The target is a PAAR domain-containing protein from Burkholderiaceae.

Target sequence: MRDAQGRDMVRLGDVTDHGGKVIEATAELKHMGIAVSLDGHGVMCPKCGGVFPLLASGPRTHRGRRVGYHGDKAGCGATVIGT

Starting binder: MSEKKLIRLIVAFQDKDGDTDFVDGDFDANDSEKTIEKKVEEFIKENISLDDVKAIIVAVVSDDKKKALFIYKIFKKALAGKGIKFKFFFRKND

The two are predicted to dock like this:
Amino acid sequence: MRDAQGRDMVRLGDVTDHGGKVIEATAELKHMGIAVSLDGHGVMCPKCGGVFPLLASGPRTHRGRRVGYHGDKAGCGATVIGT
Amino acid sequence: MSEKKLIRLIVAFQDKDGDTDFVDGDFDANDSEKTIEKKVEEFIKENISLDDVKAIIVAVVSDDKKKALFIYKIFKKALAGKGIKFKFFFRKND
Repeated sequence: MRDAQGRDMVRLGDVTDHGGKVIEATAELKHMGIAVSLDGHGVMCPKCGGVFPLLASGPRTHRGRRVGYHGDKAGCGATVIGT
Repeated sequence: MSEKKLIRLIVAFQDKDGDTDFVDGDFDANDSEKTIEKKVEEFIKENISLDDVKAIIVAVVSDDKKKALFIYKIFKKALAGKGIKFKFFFRKND
């Protein structure tokens, strides 16, 4: 696979280095059959005690919202592991 | 076409030792409130050891806001008096 930066898109169910999990994505955009997460989508982190926004880097956008990629942060500081 | 209407329940919890875990459940928004209550209560009983939990985060992803609020009330009742820190999040399908 070749994307612009060689990074996998963040998708529903991807985990973080805090032991959290991506719990929101858009049904309108899928990568390999799994919904892709956009800027502001929820990342649940039991260690940090909440649901925090995905801070998506892009550069790809969907309806004006940046697409998340491997290495992007959640609002609690966790790093999302895209697959 | 008529599509099945899912309610996605995502529960994250931290036990008293600081260990964390997740459990997920899917529910049919077309089920009655009585049926949803029974299924959610069974889900809690089977998957969450409330005596060991100090904090719990519940997220409901659904287009059915009324059923989501009903699930909130079920958790609020189940957690009452246990000293558990409880947060609830509702999101619509995107």

Every structure and binding outcome here comes from prediction rather than measurement.

## Variant 1

Problem: Does F22T+I57L reduce the binder's predicted hold on the target?

Solution: Yes, greatly, and no reliable pose emerges. The starting design remains the template, the best so far. There, binder F22 covers target G20, K21, M44 and P46, while binder I57 meets target M44 and G49. Glycines leave backbone exposed for a flat ring, which threonine probably cannot replace.

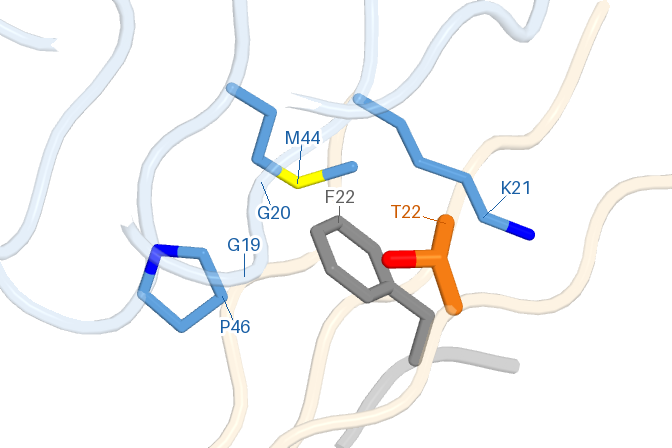
F22T beside target G20, K21, M44 and P46, with the old side chain gray, the new orange and target residues blue. These views use one predicted model apiece and draw its polar contacts as dashes; the discussion ignores those that don't recur across predictions.

## Variant 2

Problem: Does I10V+K38R+I57M strengthen modelled binding?

Solution: Yes, and this becomes the template. Binder M57 keeps target M44 and G49 and adds C45, P46 and G50, plausibly because methionine is long and flexible. Binder V10 retains target I23 and M44, and position 38 makes no steady contact. The edits share the credit.

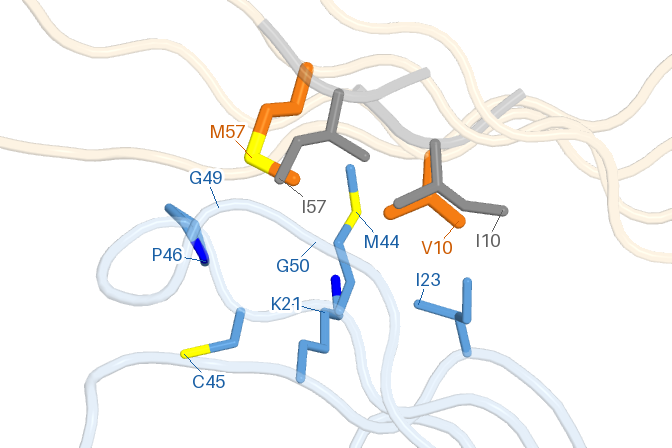
I57M and I10V near target I23, M44, C45, P46 and G50.

## Variant 3

Problem: Could F22D+R91A weaken the predicted interaction?

Solution: Yes, severely, leaving no trustworthy pose. Binder R91 forms a salt bridge with target E24, packs against V51 and hydrogen-bonds to G40's backbone. Alanine can do little of this, while aspartate brings charge to the ring's largely nonpolar site.

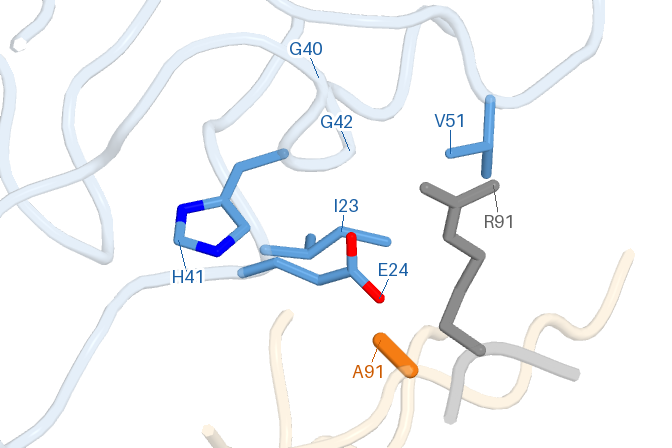
R91A near target E24, G40 and V51.

## Variant 4

Problem: Is computed binding worse or better with F22L+A59M?

Solution: Much worse, with no dependable pose. Leucine is hydrophobic but lacks the flat face of binder F22. Binder A59 already touches target M44, so methionine may crowd it.

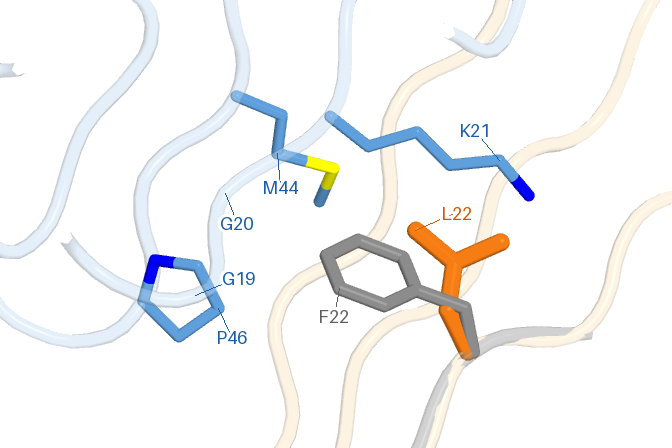
F22L, laid onto the template's pose, near target G20, K21, M44 and P46.

## Variant 5

Problem: Is predicted binding lost with R8F+V58D+R91N?

Solution: Yes, it declines sharply and the pose is uncertain. Phenylalanine cannot make binder R8's hydrogen bond to target I23's backbone, and asparagine cannot form a salt bridge with target E24. Binder V58 only grazes target M44, but aspartate may destabilize its strand.

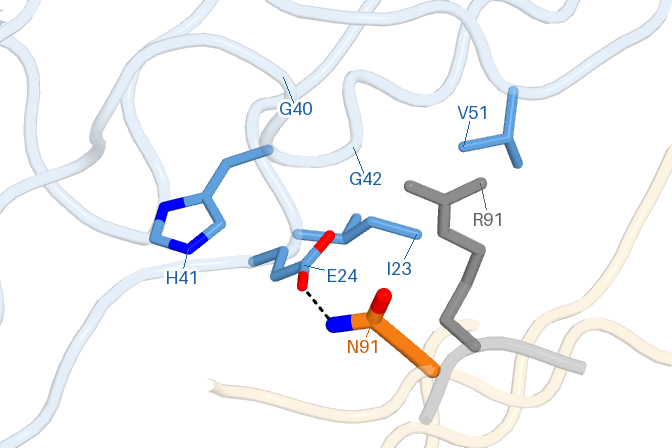
R91N near target E24, G40 and V51.

## Variant 6

Problem: Should A12F+F22S+M57L be a priority to make?

Solution: No, expected binding falls steeply. Binder F12 spreads from target M44 across the old ring's site, while binder S22 only hydrogen-bonds to target K21. Binder L57 gives up target C45, P46 and G50. A ring supplied from the neighboring strand apparently cannot offset these losses.

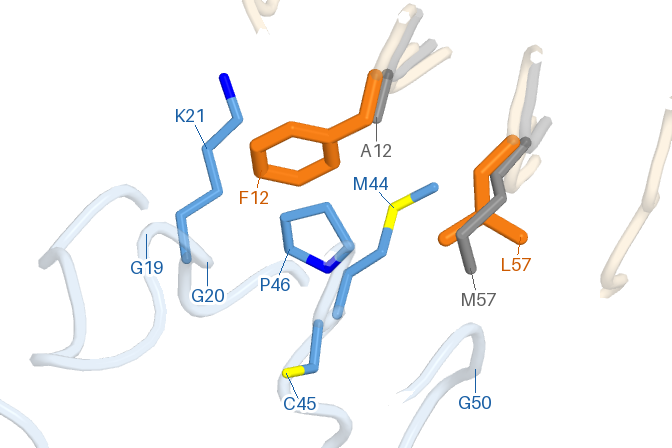
M57L and A12F near target G20, K21, M44, P46 and G50.

## Variant 7

Problem: Does G25R+R91K loosen the modelled hold?

Solution: No, it becomes firmer, giving a new template. Binder K91 keeps the salt bridge to target E24 but drops V51 and G40. Binder R25 makes no steady contact. Elsewhere, binder V61 gains target I23 and binder A12 regains target P46, while other contacts disappear, so the cause is unclear.

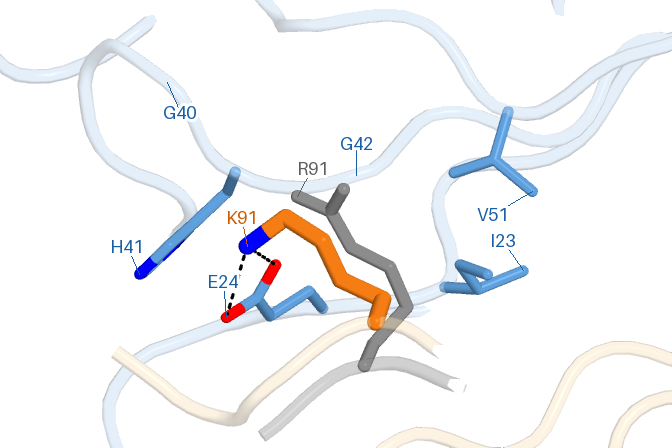
R91K near target E24, G40 and V51.

## Variant 8

Problem: Does M1Q+V11A+N93A strengthen predicted binding?

Solution: No, it stays roughly level, and the template stands. Binder positions 1 and 11 make no steady contact, and 93 only brushes target E24 with either side chain.

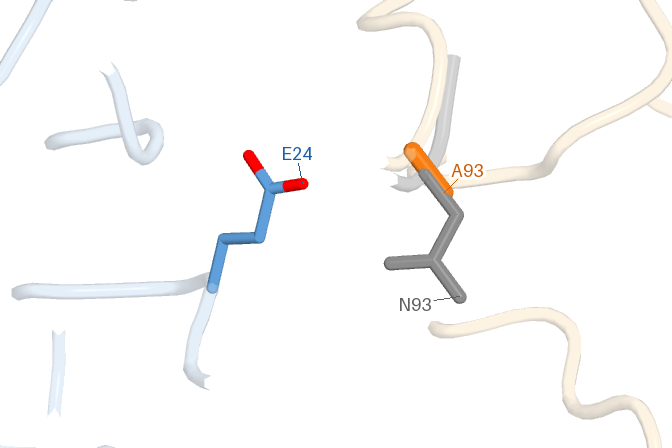
N93A beside target E24.

## Variant 9

Problem: Could A12L+K87M+K91H weaken the computed interaction?

Solution: Yes, greatly. Binder H91 hydrogen-bonds to target E24 and touches G42 and V51, but the salt bridge is gone, a likely cost of mostly uncharged histidine. Binder L12 keeps target P46, which binder F22 loses, perhaps through crowding. Binder M87 loses a marginal contact with target G49.

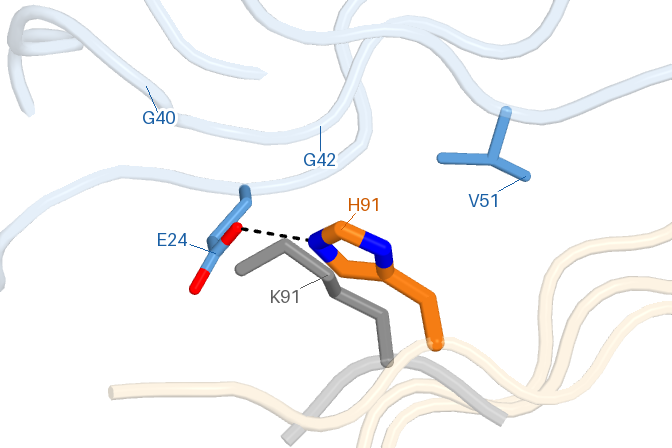
K91H near target E24, G42 and V51.

## Variant 10

Problem: Is predicted binding worse or better with V10T+V61T+K91R?

Solution: Worse. Binder T10 loses target M44, and binder T61 hardly reaches target I23 and E24. Threonine resembles valine in shape, but its hydroxyl probably suits this nonpolar packing poorly. Binder R91 keeps the salt bridge and recovers target V51, without rescuing the variant.

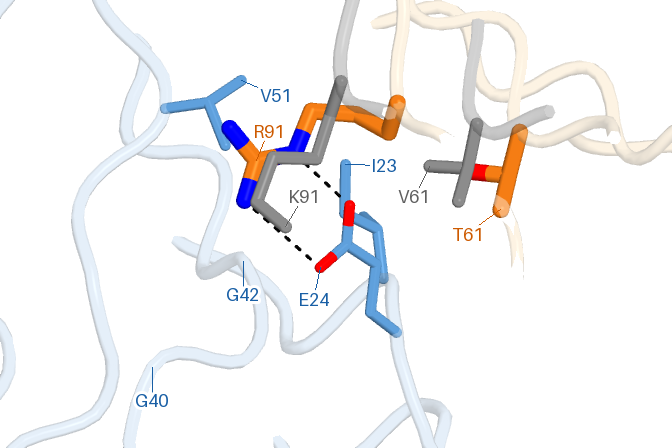
K91R and V61T near target I23, E24 and V51.

## Variant 11

Problem: Is modelled binding lost with L6V+K39E?

Solution: No, it is preserved, and the template stays. Neither binder position steadily contacts the target, which may be why even a charge reversal on the helix is tolerated.

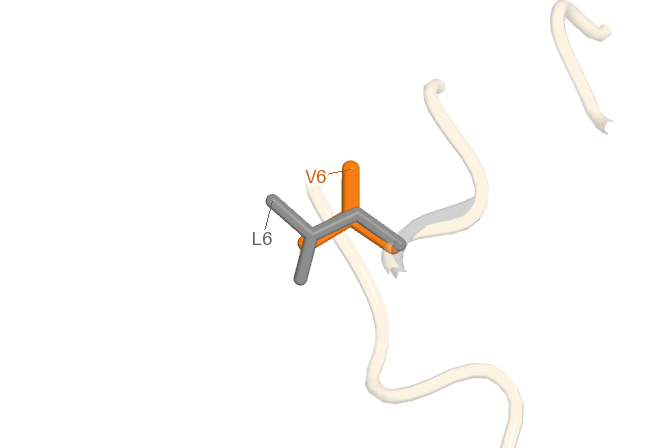
L6V, with no target residue close enough to draw.

## Variant 12

Problem: Does M1Q+D19E+T20V deserve priority?

Solution: Not particularly; expected binding is about the same, so these edits are dropped. Binder V20 rests against target P46 as the similarly shaped threonine does, and positions 1 and 19 make no steady contact. Binder R8 loses its hydrogen bond to target I23 at no evident cost.

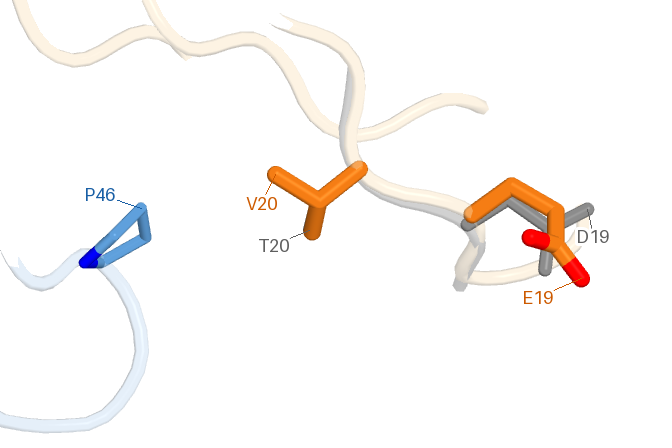
T20V and D19E near target P46.

## Variant 13

Problem: Does K34E+R38K+V61I reduce the predicted hold?

Solution: No, it is essentially unaffected, and the template remains. Binder I61 packs against target I23 and E24 as valine does, suggesting room for another carbon. Neither helix position engages the target.

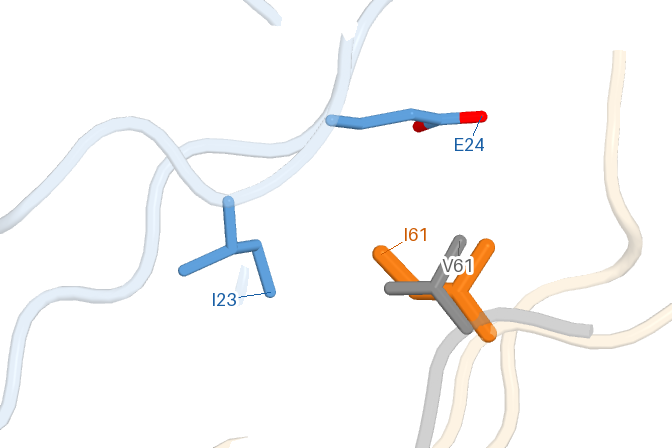
V61I beside target I23 and E24.

## Variant 14

Problem: Does K4H+F13V+D94Q strengthen computed binding?

Solution: Yes, and this is the new template. Binder D94 forms a salt bridge with target R65 but sits near the like-charged E24. Neutral Q94 gives up both, keeps its backbone hydrogen bonds to those residues, adds one to target H41 and packs against G40. Relieved repulsion may help, though binder H4 and V13, without steady contacts, could contribute indirectly.

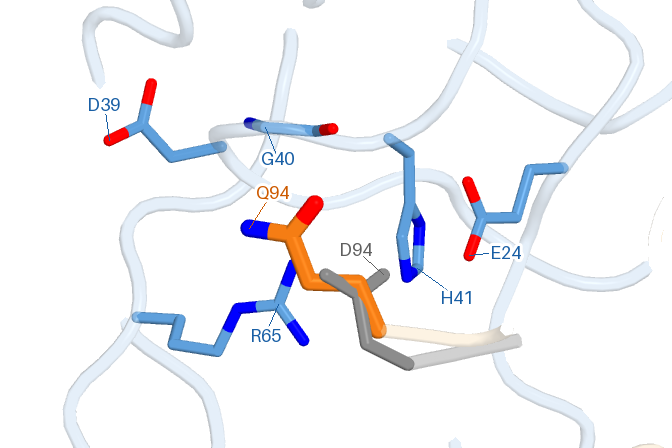
D94Q near target E24, G40, H41 and R65.

## Variant 15

Problem: Could F22V+K87R+N93A weaken the modelled interaction?

Solution: Yes, drastically. Binder F22 spans target G19, G20, K21, M44 and P46, whereas valine reaches only K21. Binder positions 87 and 93 remain marginal, and N93A was tolerated earlier, so the missing ring is the likeliest cause.

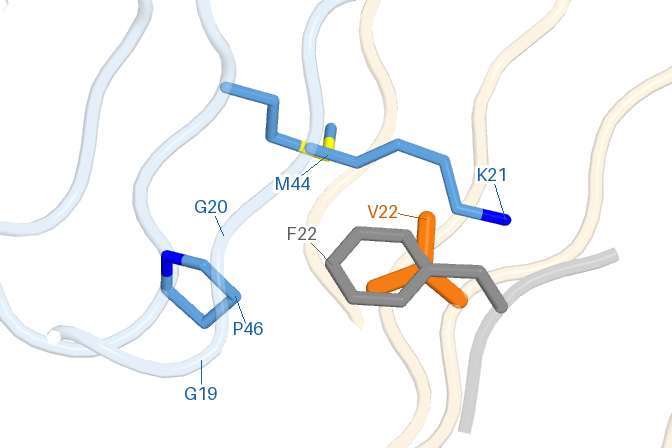
F22V near target G19, G20, K21, M44 and P46.

## Variant 16

Problem: Is predicted binding worse or better with E3G+D24F+V61A?

Solution: Far worse, without a credible pose. The edits remove the side chains behind binder E3's hydrogen bonds to target T26 and A27 and binder D24's salt bridge to target K21. Binder A61 also offers less bulk against target I23. Any of these could matter.

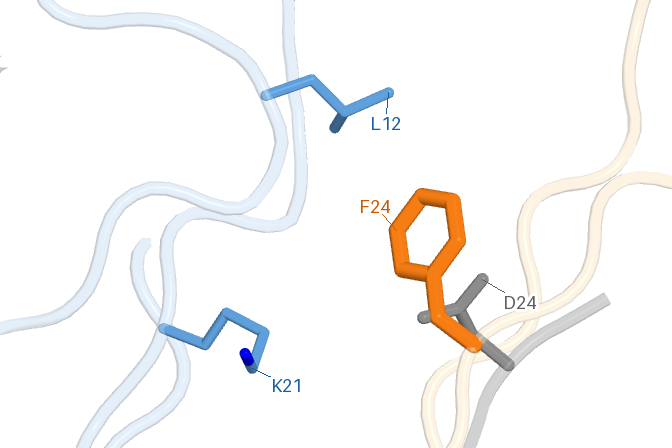
D24F near target L12 and K21.

## Variant 17

Problem: Is expected binding lost with D24L+M57R+K91L?

Solution: Yes, it drops heavily, and no pose is convincing. The leucines cannot form salt bridges with target K21 and E24, while binder R57 brings charge to the nonpolar target M44 and P46. All three plausibly hurt.

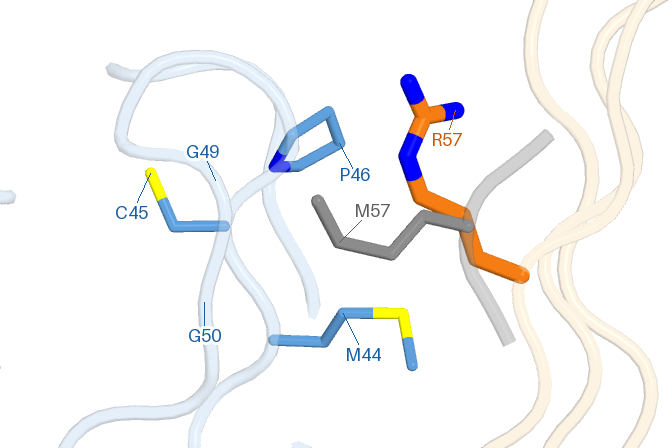
M57R near target M44, P46 and G49.

## What the predictions favor

Variant 14 is the best design, carrying K4H+I10V+F13V+G25R+K38R+I57M+R91K+D94Q. It has a confidently modelled interface and is predicted to bind far better than the start.

Final binder: MSEHKLIRLVVAVQDKDGDTDFVDRDFDANDSEKTIERKVEEFIKENISLDDVKAIMVAVVSDDKKKALFIYKIFKKALAGKGIKFKFFFKKNQ

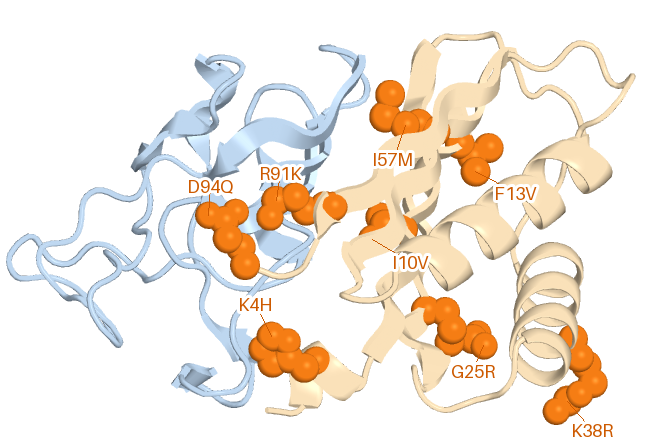
The final complex, with the target pale blue, the binder pale orange and side chains that differ from the start as orange spheres.

The predictions favor a nonpolar center on the binder's strands: F22 over target G19–K21, M44 and P46, flexible M57 across target M44, P46 and G49, and F89 on target G49–V51. Around these, they favor small residues at binder positions 12 and 59, and valine or isoleucine at 10 and 61 against target I23.

At the rim, they favor binder D24 opposite target K21, lysine or arginine at binder 91 opposite target E24, and binder E3 near target T26. Neutral Q94 appears to suit the binder's end, between target E24 and R65.

They argue against replacing F22, putting polar groups into the nonpolar center, or removing the charges at binder 24 and 91. Because every variant combines edits, each position's role remains an inference.